# Reshaping an antibody Fv against a HicB family antitoxin

A phenylalanine on a helix, with a cysteine and a methionine one turn along, is the landmark of this site, which also takes in strands and loops rich in acidic residues. The target is a type II toxin-antitoxin system HicB family antitoxin from Bacillota, possibly a single domain of it.

Target sequence: MYKDVYIFPAIFDYADDGISIEFPDLPGCLSCASTDEEALYMAQDVLKGFLVCMEKENEEIPKPTPLKDIKEEENQRAVLIEVCVASLREKNKNKFVKKTLSIPYYLNVEAERAGINFSQALQVALKEKLNIN

Starting Fv: VH: QVQLVESGGGLVQPGRSLRLSCAASGFKISHYAMHWVRQVPGKGLEWVSGIGRFGSHTVYADFVKGRFTIARDNAKNSLFLQMNSLRAEDTALYYCAKNGGFGEKSPRAMVVWGQGTTVTVSS VL: AIQMTQSPSSLSASVGDRVTITCRTSQTVRDKLNWYQQKPGKAPKLLIYDASNLQSGVPSRFSGSGYGTDFTLTISSLQPEDFATYFCQQTRKFRVAFGQGTKVEIK

Predicted complex (target, then binder):
């Protein structure tokens, strides 16, 4: 049974020119970064994509190794990475939810006069803010 | 059968541009890290650039200095190297290489190589 | 960047000889070191991954060892088809690097 949320330990391996990222339980789940902030983002991104691929291929997702059991070598730090994969699943891409929002009265009047589809306009704005296309 | 085929090499003048292609067959290119590696005849291998699984990150050798761009087109199952501002020292045989993937024993090794495409930068 | 130095640059040996090639790195790469064989006019071929693991289809006369900064590729009994150039490669970093190569000539 596939989960919506996973937590796996990553190894951040520090060198002179950057950080190498790997997941001990997921061979081939690799990335890199220049800073700790970027490393966290890149680790989350690669883990999501890797798990979605495993799910598509009907692969069994392994049980994460407990953080306390991860062996850190010189210049390594173990970091727990949490990801949600539910939004990346094909079966969830066409689901809609309702949101109740407040907007300024003048915007509502002008938007209705122009025939704007509020749901579609919101989706475009959100995709742009999330850098999704 | 797993295969990589490079193309797009040729003779070009310094300062000009060239776009190399690498067509993959027998596997989905999106599932693997991919690399460009070059070799001057009679000399060693020199790593040029790599692109991670799903295109999530790209890295370049220091000598590239912003002149080359690695890209992947998953719909065409192809890898590309856009080479701008070419210099004489960029003359080499350019290989495309595929890393091992998830579920394979060697996810960091270049397990499949193409035969290469020759780039010559000369006046 | 991690510097890779192979020794020797070239060697000549007879069929049946034991051949040893070394690779030294400027920083630890732990066990993340691969060996490739390249025959004239051909693309490189993976022999050994992660210091000591034999790639599928590679003859058992090839072996690798090492950890940290010093690594060895050994051919236990050199065969005529082993005429080639051998390269080490570190993969501790996604930004990989190759050694300069060792040419093995059979005499």

Every structure and binding outcome here is computed, and none is measured. Numbering runs sequentially along each chain. Each variant is compared with the parent sequence, the best design so far, beginning with an Fv that has no reliably predicted binding pose.

## Heavy-chain Phe102 to Ile and light-chain Arg92 to Pro

The complex bearing these swaps is predicted to be looser than with the parent sequence, which is kept. They remove an aromatic ring from CDR-H3 and a positive charge from CDR-L3. Neither design can be placed reliably on the target, so contacts cannot explain the difference.

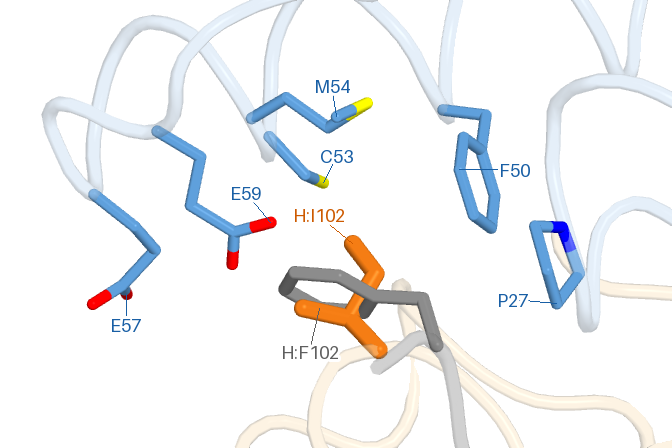
Heavy-chain Phe102 to Ile, with the old side chain gray, the new one orange and target residues, including Phe50, Cys53 and Met54, blue. These views use one predicted model apiece and draw its polar contacts as dashes; the text counts only contacts that most of the models share.

## Light-chain Lys32 to Tyr and Lys93 to Arg

Carrying these swaps, the Fv is predicted to be a stronger binder, and it becomes the parent sequence. A defined pose now emerges. In CDR-L3, Arg93 forms a salt bridge with target Asp13 and rests against Ala15, while Tyr32 in CDR-L1 only grazes target Glu22. Arginine's flat, charged tip suits a carboxylate, but the gain cannot be assigned to either swap alone.

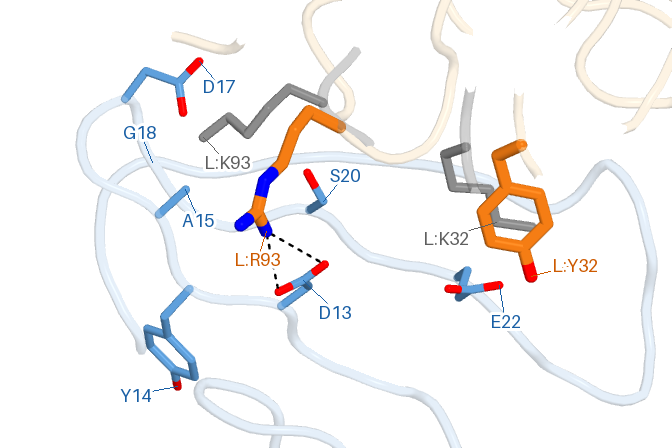
Light-chain Lys93 to Arg and Lys32 to Tyr, with target Asp13, Ala15 and Glu22.

## Heavy-chain Ser56 to Asp and Phe102 to Ile

Relative to the parent sequence, these swaps greatly weaken the predicted association and are discarded. Ser56 in CDR-H2 had hydrogen-bonded to target Asp45, and Phe102 had lain against target Phe50, Cys53, Met54 and Glu59. The variant has no dependable pose. An aspartate may be repelled by Asp45, and the shorter, branched isoleucine may fit the helix poorly.

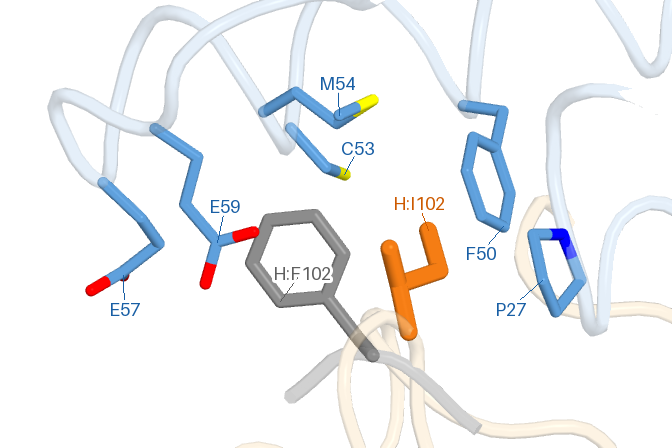
Heavy-chain Phe102 to Ile, laid onto the earlier design's pose, with target Phe50, Cys53, Met54 and Glu59.

## Heavy-chain Phe54 to Arg and light-chain Arg93 to Trp

The modelled complex with these swaps is far looser, so the parent sequence stands. Phe54 in CDR-H2 had covered target Gly49, where the absence of a side chain leaves room for a ring, and Arg93 had paired with target Asp13. The pose is now uncertain. Putting a charge on a nonpolar surface and a bulky ring beside a carboxylate could each be costly.

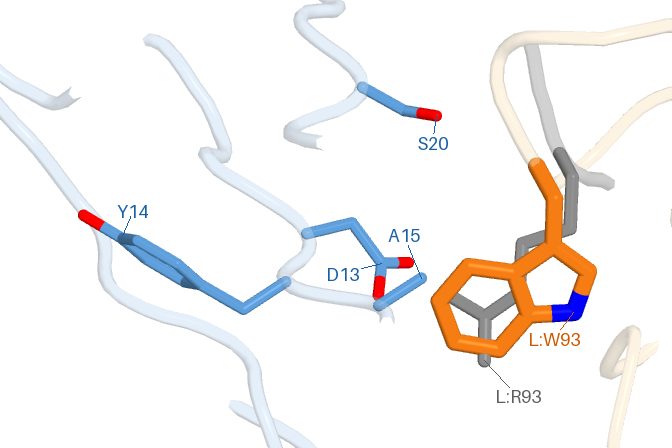
Light-chain Arg93 to Trp, with target Asp13 and Ala15.

## Heavy-chain His57 to Asn and light-chain Arg92 to Lys

With these swaps the Fv is expected to bind about as well as the parent sequence, which is retained. Asn57 in CDR-H2 preserves the histidine's hydrogen bond to target Ser31 but gives up its packing against Cys32 and Met42. Lys92 preserves the salt bridge to target Asp13. Light-chain Arg93 and Arg95 gain hydrogen bonds to target Ser20 and the Asp17 backbone, respectively, perhaps offsetting the lost packing.

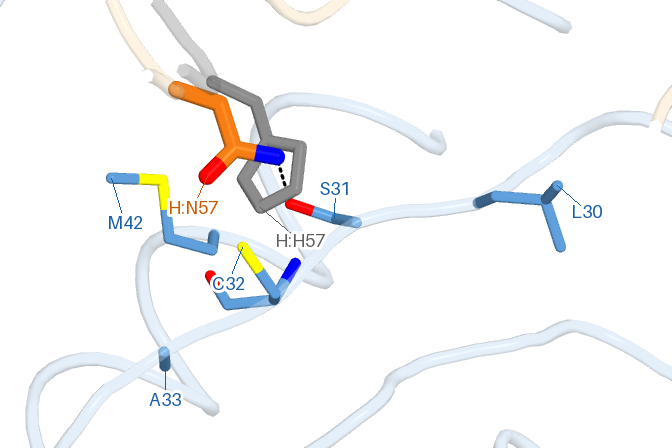
Heavy-chain His57 to Asn, with target Ser31, Cys32 and Met42.

## Heavy-chain Phe102 to Ala and light-chain Arg92 to Trp

These swaps sharply weaken the computed association, and neither is kept. Alanine is too short to cover target Phe50, Cys53 and Met54 as Phe102 did, and tryptophan cannot replace the salt bridge from Arg92 to target Asp13. No reliable pose remains, and either loss could be responsible.

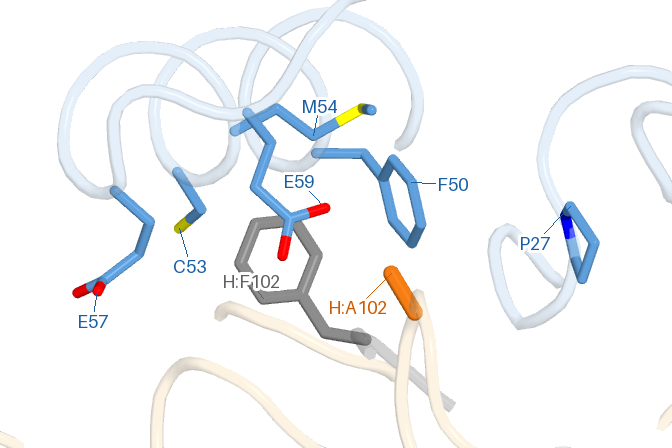
Heavy-chain Phe102 to Ala, laid onto the earlier design's pose, with target Phe50, Cys53 and Met54.

## Heavy-chain Gly52 to Phe and light-chain Arg93 to Asn

The complex bearing these swaps is predicted to be tighter, and both enter the parent sequence. Gly52 in CDR-H2 made no steady contact, whereas Phe52 lies across the target strand at Leu30, Ser31 and Cys32. Asn93 trades the salt bridge with target Asp13 for a hydrogen bond and packing with Asp17.

Heavy-chain Phe54 also gains contact with target Phe50 and Cys53, while heavy-chain His31 leaves target Glu57 and Arg53 leaves target Cys53. The newly covered strand plausibly outweighs these losses, though the swaps are not separated here.

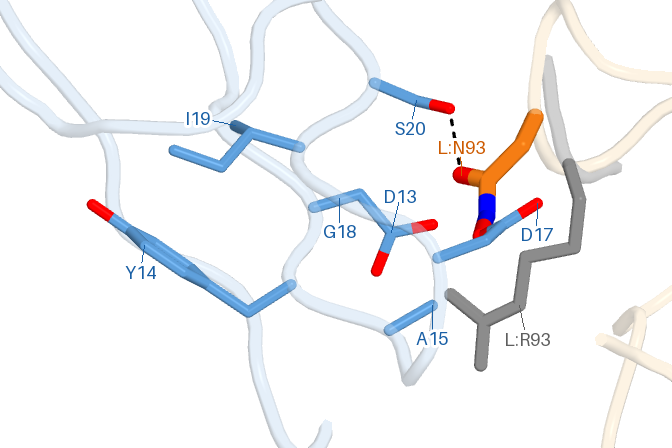
Light-chain Arg93 to Asn, with target Asp13, Ala15 and Asp17.

## Heavy-chain Phe102 to Met

Carrying this swap, the Fv is modelled as a stronger binder, and Met102 is carried forward. In the parent sequence, the ring sits against target Met54, Glu57 and Glu59. Methionine keeps Met54 and Glu59 but exchanges Glu57 for Phe50 and Cys53. Its flexible, unbranched side chain probably follows this hydrophobic patch more closely than a rigid ring can.

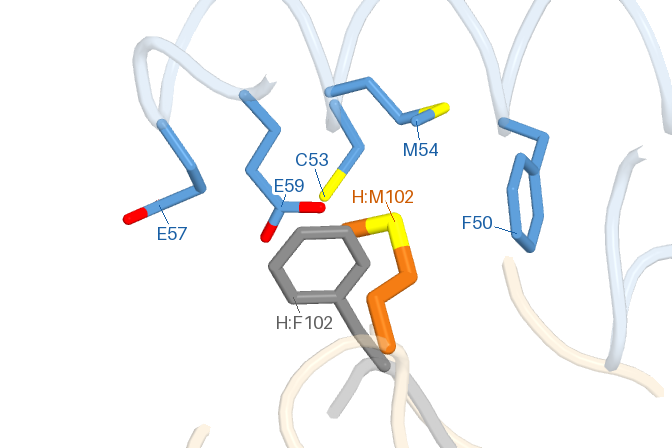
Heavy-chain Phe102 to Met, with target Phe50, Cys53, Met54, Glu57 and Glu59.

## Light-chain Arg30 to Tyr and Phe94 to Met

Relative to the parent sequence, these swaps weaken the predicted association and are dropped. Arg30 in CDR-L1 had formed salt bridges with target Glu22 and Glu73. Tyrosine hydrogen-bonds to target Asp13 and touches Glu73 and Gln76, but supplies no charge.

Phe94 in CDR-L3 had spanned target Asp17 through Ser20 and Cys32, with a backbone hydrogen bond to Ser20. Met94 reaches only Ser31 and Cys32. Both lost charge pairing and reduced coverage may contribute.

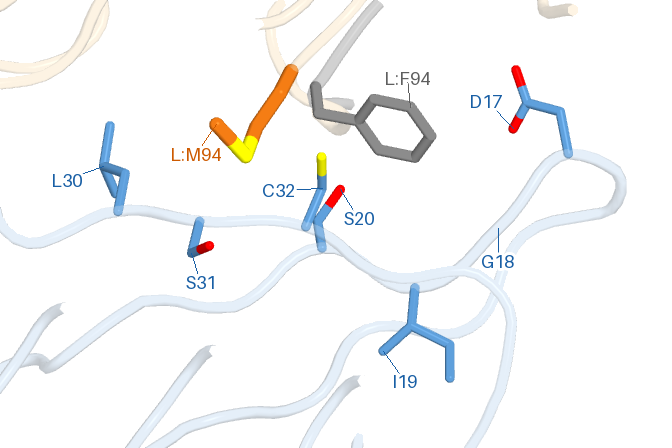
Light-chain Phe94 to Met, with target Asp17 through Ser20, Ser31 and Cys32.

## Light-chain Arg92 to Lys and Phe94 to Leu

The computed complex with these swaps is much looser, and the parent sequence is unchanged. Lys92 still pairs with target Asp13, but Leu94 retains only Cys32 from the ring's broad footprint and loses the backbone hydrogen bond. Heavy-chain Phe52 and Phe54 also lose contact with target Leu30 and Cys53, respectively. Since Lys92 appeared earlier in a neutral variant, leucine is the likelier cause.

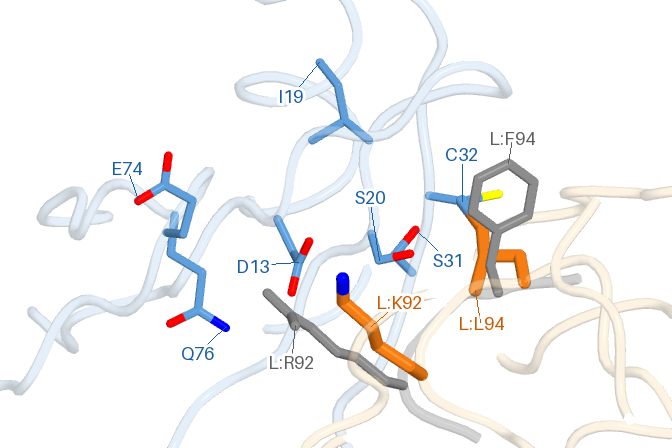
Light-chain Phe94 to Leu and Arg92 to Lys, with target Asp13, Ile19, Ser20 and Cys32.

## Heavy-chain Phe52 to Ser

With this swap the Fv is predicted to be a far weaker binder, so Phe52 stays. A small, polar serine cannot reproduce the ring's packing on target Leu30, Ser31 and Cys32, and the pose becomes unreliable. This isolated swap suggests that the interface now depends on the ring, although earlier designs found a pose with glycine here.

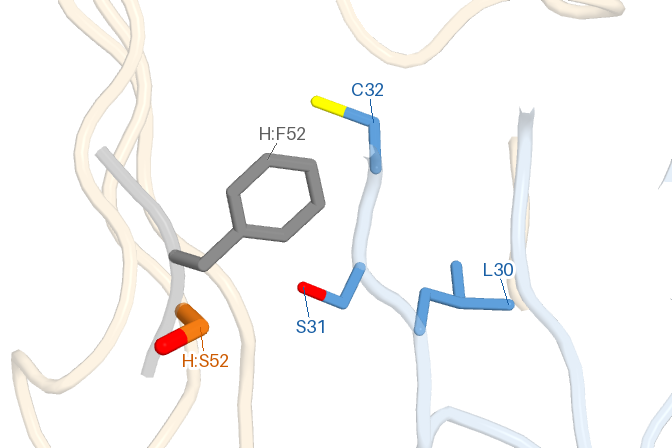
Heavy-chain Phe52 to Ser, with target Leu30, Ser31 and Cys32.

## Heavy-chain Gly103 to Met and light-chain Asn93 to Arg

These swaps strengthen the modelled association and join the parent sequence. Gly103 in CDR-H3 had no steady contact, while Met103 settles against target Phe50 and Met54. Arg93 exchanges the hydrogen bond to target Asp17 for its former salt bridge with Asp13 and packing on Ala15. Light-chain Tyr67 loses a hydrogen bond to target Glu73, and Phe94 loses contact with Asp17. Added hydrophobic burial and restored charge pairing could both help.

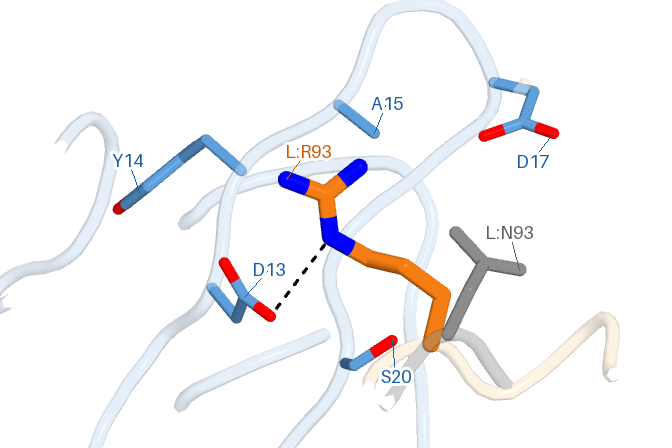
Light-chain Asn93 to Arg, with target Asp13, Ala15 and Asp17.

## Light-chain Arg92 to Gln and Arg95 to Lys

The complex bearing these swaps is predicted to be about as tight as before, so neither is adopted. Gln92 hydrogen-bonds to target Glu22, replacing the arginine's links to Asp13 and the Glu74 backbone. Lys95 keeps the salt bridge to target Asp17 but loses the bond to its backbone. Light-chain Thr28 gains contact with target Glu73 as Tyr32 leaves Glu22. Charge at position 92 appears dispensable here, perhaps because Arg93 also serves Asp13.

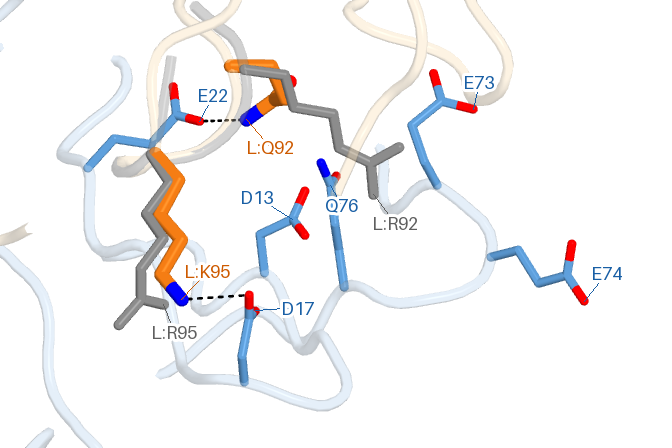
Light-chain Arg92 to Gln and Arg95 to Lys, with target Asp13, Asp17, Glu22 and Glu74.

## Heavy-chain Met102 to Leu and Pro107 to Leu

Carrying these swaps, the Fv is expected to bind far more weakly, and both are discarded. Leu102 still meets target Phe50 and Cys53 and adds Met54, while Leu107 touches target Pro27 and Gly28 just as proline did. Elsewhere, light-chain Arg92 loses its bond to the target Glu74 backbone. These contacts do not explain so large a drop. Proline may help shape CDR-H3, or branching may be unwelcome at position 102.

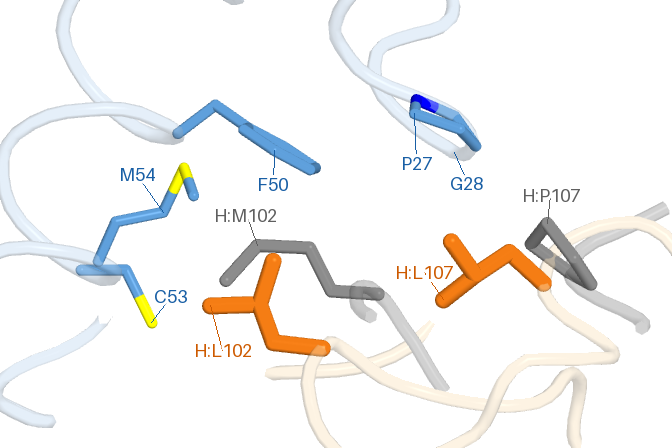
Heavy-chain Met102 to Leu and Pro107 to Leu, with target Pro27, Gly28, Phe50, Cys53 and Met54.

## Heavy-chain Gly55 to Ser and His57 to Asn

Relative to the parent sequence, these CDR-H2 swaps strengthen the predicted association, and both are kept. Gly55 only brushed target Asp45, whereas the serine hydroxyl hydrogen-bonds to it. His57 had rested on target Cys32 and Met42. Asn57 keeps the Met42 contact and hydrogen-bonds to Ser31 and the Cys32 backbone, which suggests that a compact amide suits this strand.

Light-chain Arg93 gains a salt bridge to target Asp17 and bonds to the Asp13 and Gly18 backbones, while losing its packing on Asp13. Light-chain Arg92 and Arg95 lose their bonds to the target backbone.

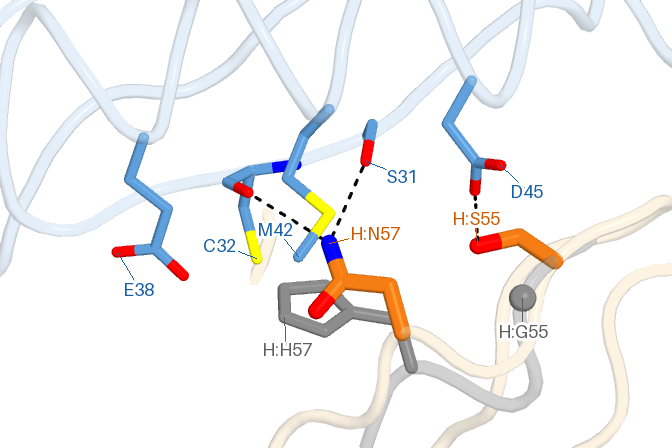
Heavy-chain His57 to Asn and Gly55 to Ser, with target Ser31, Cys32, Met42 and Asp45.

## Heavy-chain Ser55 to Gly

The modelled complex with this swap is looser, so Ser55 remains. Without the hydroxyl, the hydrogen bond to target Asp45 gives way to a glancing contact. Among other shifts, light-chain Arg30 loses its salt bridge to target Glu73, and heavy-chain Asp62 approaches the like-charged target Asp17. Because Asn57 is still present, this reversal shows that serine contributes in its own right, perhaps by steadying the pose.

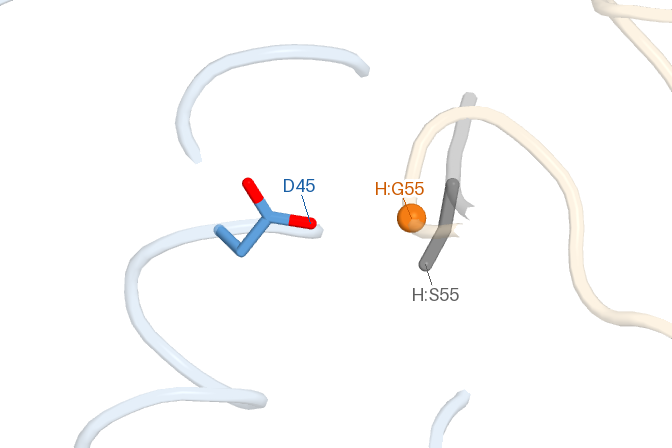
Heavy-chain Ser55 to Gly, with target Asp45.

## The resulting design

The best design overall is the variant that introduced heavy-chain Ser55 and Asn57 together. It also carries heavy-chain Phe52, Met102 and Met103 and light-chain Tyr32 and Arg93. It is predicted to bind far better than the starting Fv, with a confidently modelled interface.

Final Fv: VH: QVQLVESGGGLVQPGRSLRLSCAASGFKISHYAMHWVRQVPGKGLEWVSGIFRFSSNTVYADFVKGRFTIARDNAKNSLFLQMNSLRAEDTALYYCAKNGGMMEKSPRAMVVWGQGTTVTVSS VL: AIQMTQSPSSLSASVGDRVTITCRTSQTVRDYLNWYQQKPGKAPKLLIYDASNLQSGVPSRFSGSGYGTDFTLTISSLQPEDFATYFCQQTRRFRVAFGQGTKVEIK

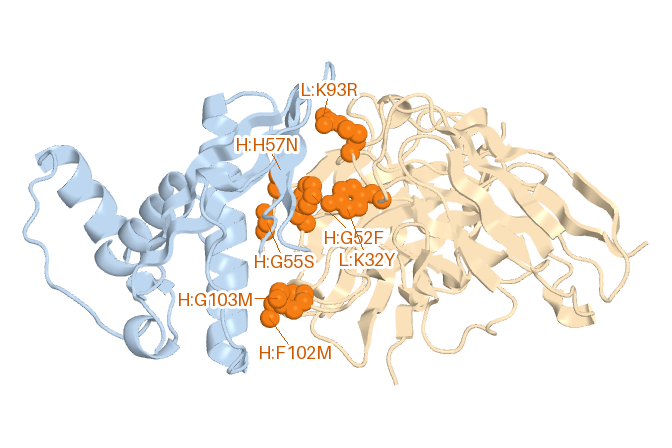
The whole final complex, with the target pale blue, the binder pale orange and side chains that differ from the start as orange spheres.

## What this target asks of a binder

The predictions favor hydrophobic cover for target Phe50, Cys53 and Met54, supplied by flexible methionines at heavy-chain 102 and 103 and a ring at heavy-chain 54. Along the target strands, they favor phenylalanine at heavy-chain 52, over Leu30 to Cys32, and at light-chain 94, over Asp17 to Ser20 and Cys32. Small hydrogen-bonding side chains suit heavy-chain 55, facing target Asp45, and probably 57, facing target Ser31.

Target Asp13, Asp17, Glu22 and Glu73 are best met by positive charge, here light-chain Arg30, Arg92, Arg93 and Arg95 with heavy-chain Arg108. There is some latitude, since lysine or glutamine at light-chain 92 and lysine at 95 appear in neutral variants.

The clearest changes to avoid are the replacement of heavy-chain Phe52 or Ser55 by serine or glycine, respectively. Paired swaps also caution against small or branched residues at heavy-chain 102, aliphatic ones at light-chain 94, tryptophan at light-chain 92 or 93, an acid facing target Asp45, a charge at heavy-chain 54, and the loss of heavy-chain Pro107.